# Fitting a minibinder to a flavin reductase-like domain

The surface our binder covers combines a protruding, proline-rich loop, the helices on either side of it, and a neighbouring patch of strands, with arginines around the rim. It belongs to a flavin reductase-like domain-containing protein from Actinomycetes. All structures here are computed, and every effect on binding is a judgement drawn from a predicted interface, with nothing measured.

Here is the target: MNGAAFRSLMSSFPSGVAVVTAVDPDGSPHGMTCTSLSSVTVDPPTLLVCLNVHSGTLAAAVAGGWFAVNLLADRARPIAELFAAPVPHRFRYVRWCPSPTAGVPWLAETVAAAECRVSRTVTAGDHEVVFGEVEAVSCTGGDPLLYGRRQFSAWPGPVSLTAEPVPVSRATEPVPLCRAAEPVAHRESA

And here is our 64-residue starting binder: GDGDANDPNFFISPDDWLEQLNDEDAKKIYERMKERLTEEIDTPEEIVALFKQIAKEVLEEKAQ

Folding the sequences together gives this model.
């Protein structure tokens, strides 16, 4: 499988967009845009992110033992792009405040942010899988920034449905089984 | 500083041509960003636009 095929696969799986942030031992903030976030378990509350092994953000998170995940609001696409590009002094151009326990950056243009203690890391090729136990959250609300189909987008609003009222009837009406799967592509795994 | 040249993530980009950038290109772009950022350029939108301009310049130079 080449890189283009893998990128095509992942583009079919829309996600939110995060900026992972940390502070290095000198007190300097670091951050990078990330979509490789997943929840792991609720007890203890644990998430993971995947960061490039050469990332200054990874180095800061590991050295300090803390990081934040900043779940971006739909209006924050430019911030997502800023933290994905090789730009100096990125934290001069965004509003942020220190998190409550470790002082890692919590960005203002978010629907939610979490402060995480690094609990373990796992090397996977050119990335580290970084597990974090969530110590504090801030939930602002609003609509999240999405990324998928190689595009940024906003959360869709309510749709107008042309649904006809369903006659009141027995709840036991048969539902046809969805049997005929669409034909599988010839390479096959569809 | 508050960032470094090794934190880019070109995987998250709607612009296919950005996939052509490698780590060496990112370092060149970073250094040129340092030279060309001015106090007039102070929003994320403006900075991203400058980045894309410089990235295109670097790619065009490679193609020659």
């Amino acid at each position: 499988m080449n890189g283009a095929a893998f990128r095509s696969l992942m583009s079919s799986f829309p996600s939110g967009v995060a900026v992972v942030t940390a502070v290095d031992p000198d007190g300097s903030p670091h951050g990078m845009t990330c979509t490789s976030l997943s929840s792991v378990t609720v007890d203890p509350p644990t998430l993971l992110v995947c960061l490039n092994v050469h990332s200054g953000t990874l180095a800061a998170a590991v050295a300090g033992g803390w990081f934040a995940v900043n779940l971006l609001a739909d209006r924050a696409r430019p911030i997502a792009e800023l933290f994905a590009a090789p730009v100096p002094h990125r934290f001069r151009y965004v509003r942020w405040c220190p998190s409550p326990t470790a002082g890692v950056p919590w960005l203002a243009e978010t629907v939610a942010a979490a402060e995480c203690r690094v609990s373990r890391t796992v090397t996977a090729g050119d990335h580290e899988v970084v597990f974090g136990e969530v110590e504090a959250v801030s939930c602002t609300g609003g609509d999240p920034l999405l990324y998928g189909r190689r595009q940024f987008s906003a959360w869709p609003g309510p749709v107008s449905l042309t649904a006809e009222p369903v006659p009141v009837s027995r709840a036991t009406e048969p539902v046809p089984l969805c049997r005929a799967a669409e034909p599988v592509a010839h390479r096959e795994s569809a | 500083g508050d960032g470094d040249a090794n934190d880019p993530n070109f995987f998250i980009s709607p612009d296919d041509w950005l996939e052509q950038l490698n780590d060496e290109d990112a370092k060149k772009i970073y250094e040129r960003m340092k030279e060309r950022l001015t106090e007039e350029i102070d929003t994320p939108e403006e900075i991203v636009a400058l980045f894309k301009q410089i990235a295109k310049e670097v790619l065009e130079e490679k193609a020659q």

The binder's third and fourth helices cradle the target's A85–P88 loop. Its first helix brings D7 up to target T57 and R90, and the loop that follows lays I12 on the target's strand patch. We compare each design with the incumbent, the best one so far.

## 1. D2N and F10M

With D2N and F10M, predicted binding is about unchanged. In the binder's first helix, D2 hydrogen-bonds to the backbone of target H89, R90 and F91, whereas the neutral asparagine only grazes V87 and R90. Loop position 10 leaves target P86 for T35, S36 and H127. The pose shifts, apparently trading one set of contacts for a comparable one. The starting design remains the incumbent.

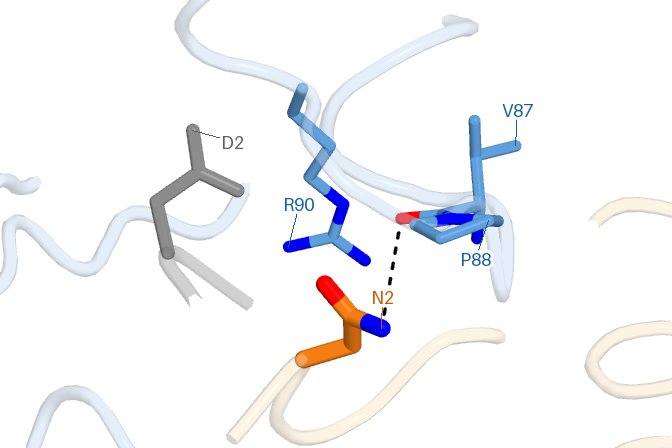
D2N near target V87, P88 and R90, with the old binder laid onto the new pose, the old side chain gray, the new one orange and target residues blue. These views use one predicted model apiece and draw its polar contacts as dashes; the text counts only contacts that most of the models share.

## 2. P8A, D16E and I47V

The combination of P8A, D16E and I47V outperforms the incumbent in silico. Loop position 8 moves from target A85 to P86, and position 16, in the second helix, loses its salt bridge to target R150. In the fourth helix, the smaller valine keeps isoleucine's hydrophobic partners, target L82, V87 and Y93. Binder D2 also gains a salt bridge to target R90. We cannot credit any single replacement, and all three go forward.

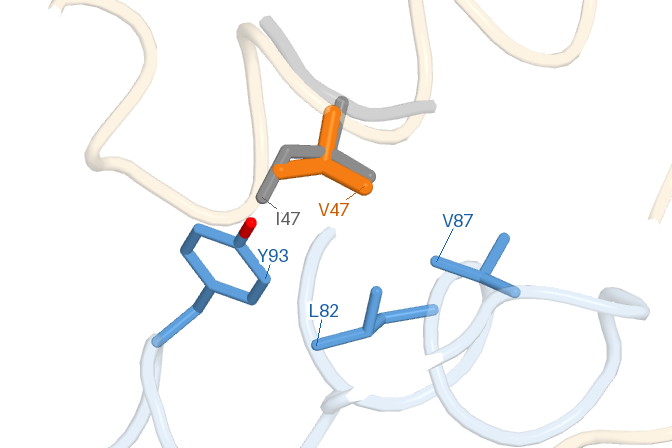
I47V beside target L82, V87 and Y93.

## 3. D4E and F11G

Next come D4E and F11G, and the modelled interaction holds level. D4, in the first helix, hardly reaches target P86; the longer glutamate lies against P88 and hydrogen-bonds to the H89 backbone. In the loop, glycine gives up the ring's contact with target R7 and M10 but makes a backbone hydrogen bond to Y147. Binder D2 loses its new salt bridge. Gains and losses may cancel, and the incumbent stays.

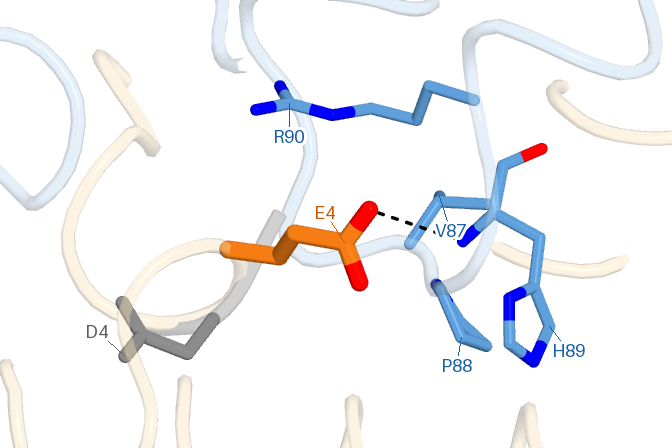
D4E alongside target V87, P88, H89 and R90.

## 4. S13M and K34L

S13M with K34L is predicted to bind about as well as the incumbent. Loop position 13 exchanges a backbone hydrogen bond to target Y147 for one to R150, and the methionine rests on E81 and A84. In the third helix, leucine touches target P88 just as lysine does, suggesting that this contact needs no charge. We keep neither replacement.

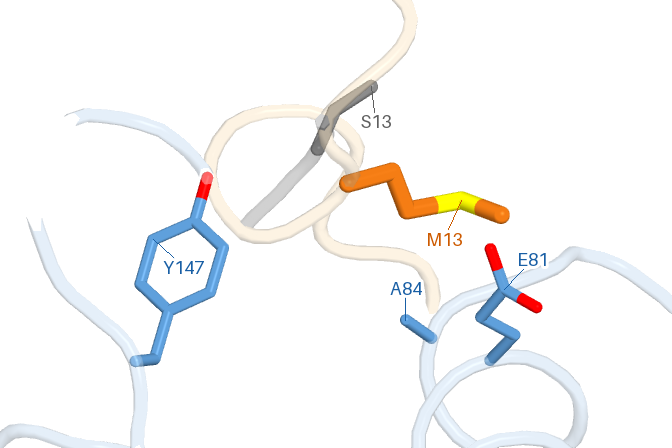
S13M with target E81, A84 and Y147.

## 5. G3D and I12F

Introducing G3D and I12F makes no real difference in silico. Aspartate at position 3 loses glycine's backbone hydrogen bond to target V87. Phenylalanine at 12 retains target T33, Y147 and F152, and swaps C34 and T35 for A84. The strand patch seems able to accept a ring, with no evident advantage, so the incumbent stands.

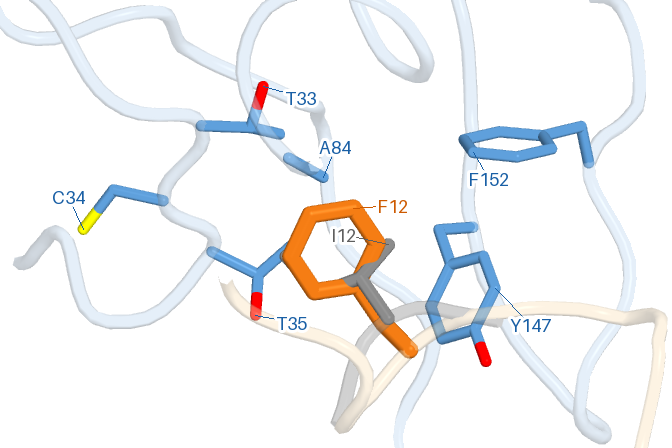
I12F among target T33, C34, T35, A84, Y147 and F152.

## 6. D4E and P14G

Pairing D4E with P14G is predicted to strengthen binding. E4 again reaches target P88 and the H89 backbone. In the loop, P14 sits against target F152, which glycine only brushes, though its flexibility may let the loop settle. Binder D7 gains contact with target M32, and A8 with A85. Since D4E also appears in the neutral design 3, its partner seems to matter. This pair gives us a new incumbent.

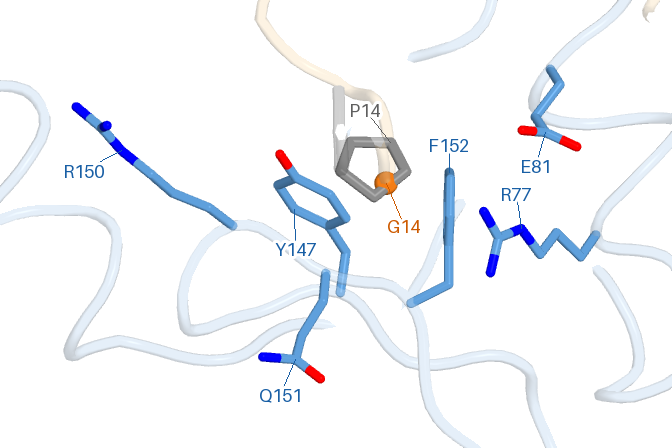
P14G near target R77, E81, Y147, R150, Q151 and F152.

## 7. F51A and K52A

With F51A and K52A, the modelled interaction gets weaker. Both lie in the fourth helix. F51 covers target A85 and P86, and alanine is too short to do so. Removing K52 ends a salt bridge to target E81, along with a close approach to the like-charged R77. Either loss could be responsible, and we retain the incumbent.

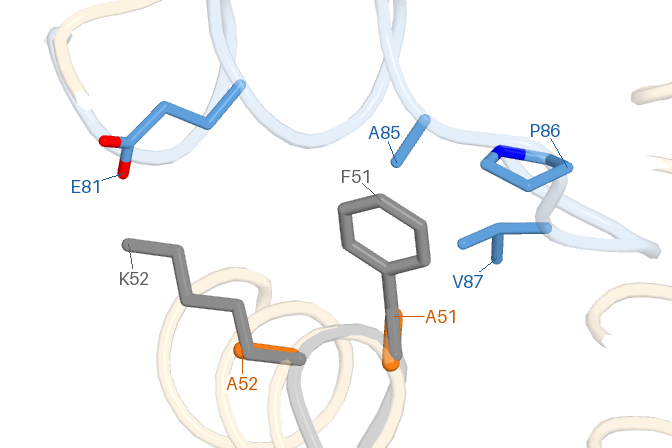
F51A and K52A facing target E81, A85, P86 and V87.

## 8. E16Q and F51I

The design carrying E16Q and F51I underperforms in silico. In the incumbent, E16 forms a salt bridge with target R150; glutamine stays in contact but lacks the charge. Isoleucine at 51 still meets target A85 and P86, though a branched chain may cover proline less well than a flat ring. This design cannot separate the two explanations, and both replacements are dropped.

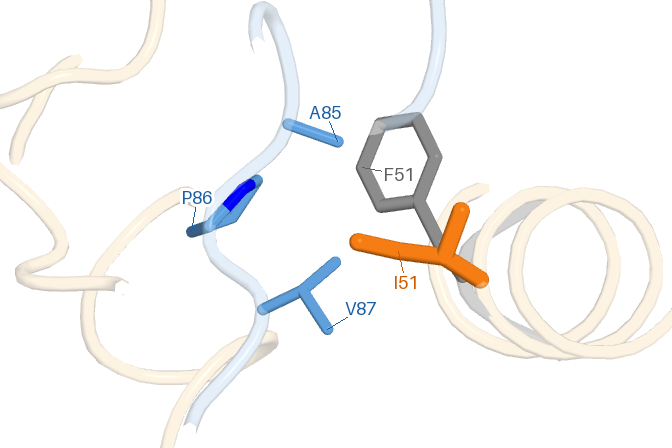
F51I next to target A85, P86 and V87.

## 9. D42Y and V47W

D42Y together with V47W is expected to give a much weaker binder. Loop position 42 only skims target Y93 with either side chain. Tryptophan at 47 keeps target L82, V87 and Y93 and adds P88, while binder E4 loses its hold on target P88 and H89. Plausibly the bulky ring crowds a site that suits valine and disturbs the fit around the target loop, although it is not tested alone. The incumbent stays.

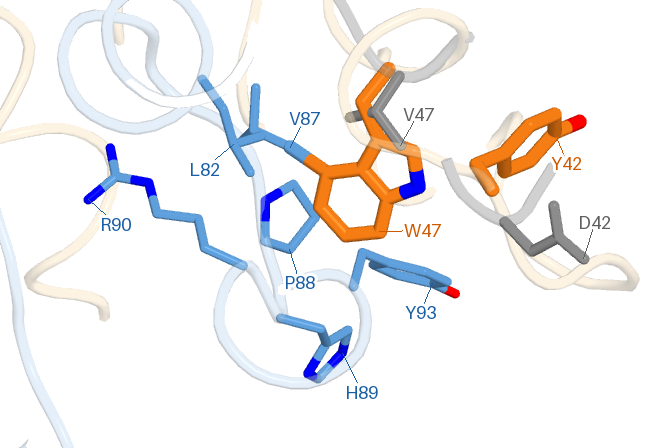
V47W and D42Y with target L82, V87, P88, H89, R90 and Y93.

## 10. E16P and D23S

After E16P and D23S, the binder is predicted to bind better. Proline loses the salt bridge to target R150, and position 23 has no lasting target contact before or after, so contacts do not explain the gain. Proline often suits the start of a helix and serine can cap one, so the binder's own shape may benefit. The salt bridge looks dispensable, which shifts suspicion in design 8 toward F51I. This becomes the incumbent.

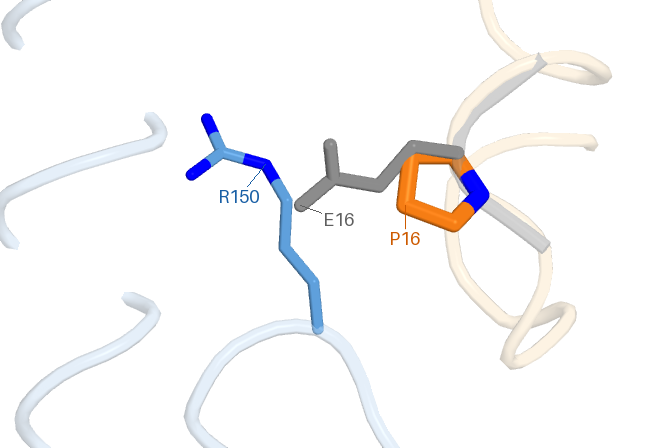
E16P and target R150.

## 11. N9G and E45M

N9G plus E45M is predicted to weaken binding. The backbone of loop residue N9 hydrogen-bonds to that of target A84. Glycine could make the same bond, yet it loses contact, perhaps because the loop becomes too flexible. In the fourth helix, methionine touches target P78 as glutamate does. Binder E4 and D7 also lose hydrogen bonds to the target, and neither replacement is kept.

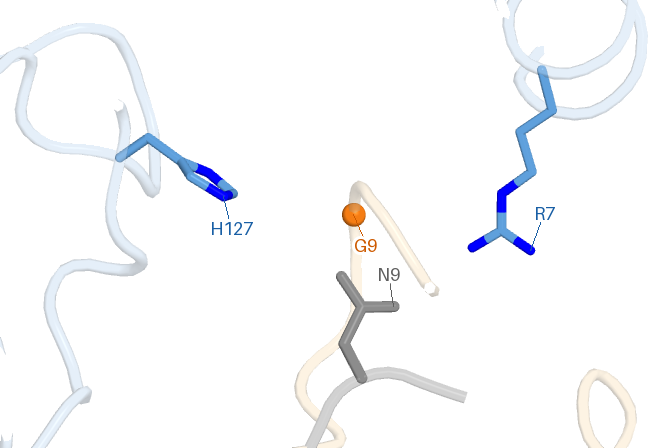
N9G with target R7 and H127, the old binder laid onto the new pose.

## 12. E4I and L37Q

When we make E4I and L37Q, the modelled interaction weakens. Isoleucine shifts to target P86 and R90, giving up P88 and the H89 hydrogen bond that its side chain cannot make. Glutamine at loop position 37 keeps target P88 and adds hydrogen bonds to its backbone and to Y93. Those apparently fail to compensate, as binder D7 also loses its salt bridge and V47 leaves target L82. The incumbent holds.

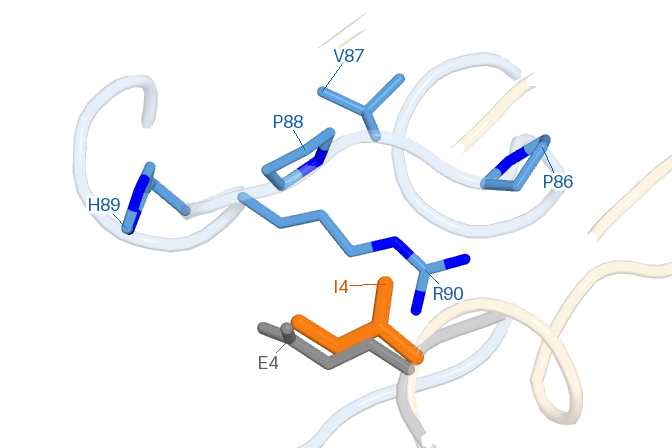
E4I beside target P86, V87, P88, H89 and R90.

## 13. D7L, I12F and D42Y

The trio D7L, I12F and D42Y is predicted to bind worse. D7 hydrogen-bonds to target G56 and T57 and pairs with R90, and leucine abandons that polar site. Phenylalanine at 12 now keeps only target C34 and T35, while Y42 settles against target Y93. Because I12F is tolerated in design 5, D7L is a likely cause, though D42Y is not cleared. Nothing is carried forward.

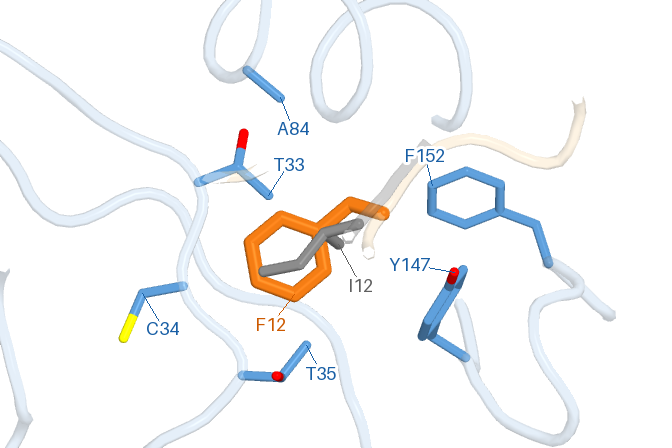
I12F with target T33, C34, T35, A84, Y147 and F152.

## 14. F10Y and E39W

With F10Y and E39W, we get a design that underperforms in silico. Tyrosine preserves the ring contact with target P86. Loop residue E39 stays clear of the target, and tryptophan only just reaches R92. Binder N6 loses a hydrogen bond to target H54 while N9 gains one to T33, so the contacts offer no clear reason. We stay with the incumbent.

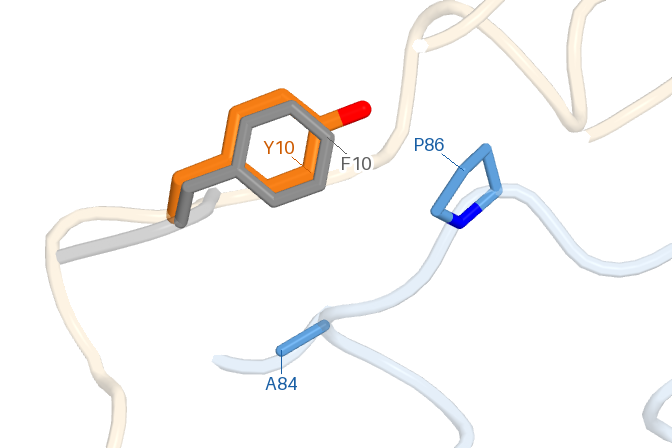
F10Y beside target A84 and P86.

## 15. Y30F, M33Q and L37E

Combining Y30F, M33Q and L37E yields what is expected to be a weaker binder. Positions 30 and 33, in the third helix, keep their partners within target P86–P88. E37 still touches target P88 and adds a hydrogen bond to Y93. Glutamine and glutamate are costly to bury, however, and may suit this nonpolar loop poorly. The incumbent is unchanged.

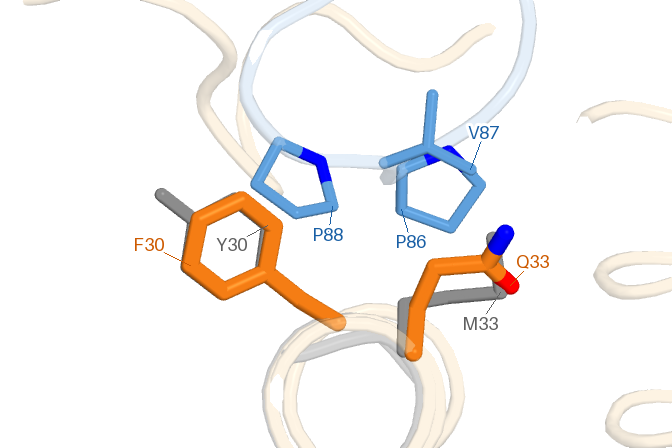
Y30F and M33Q against target P86, V87 and P88.

## What this target wants

The best overall is design 10, which carries D4E, P8A, P14G, D16P, D23S and I47V and is predicted to bind far better than the start.

Its sequence is: GDGEANDANFFISGDPWLEQLNSEDAKKIYERMKERLTEEIDTPEEVVALFKQIAKEVLEEKAQ

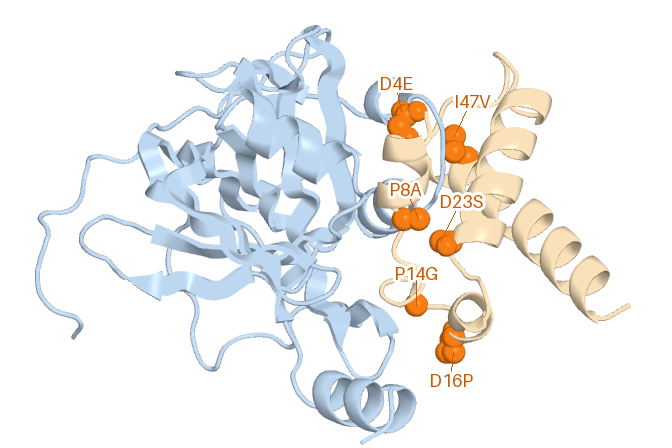
The whole final complex, with the target pale blue, the binder pale orange and side chains that differ from the start as orange spheres.

Since the replacements come in groups, advice on single positions is inference. The predictions favor a largely hydrophobic cradle for the target's A85–P88 loop, built from binder F10, Y30, M33, L37 and F51. Binder position 47 suits a compact aliphatic residue against target L82, V87 and Y93, and position 12 a hydrophobic one on the strand patch.

Around that core, they favor polar anchors on the binder: D7 for target G56, T57 and R90, E4 for the H89 backbone, and N9 with its backbone bond to A84. Binder E19 and K52 supply salt bridges to target R150 and E81, while position 16 can do without one.

On the binder, the predictions argue against great bulk at 47, losing the ring at 51, glycine at 9, hydrophobic residues at 4 or 7, and polar ones at 33 or 37. Extra contacts alone are no assurance of stronger predicted binding.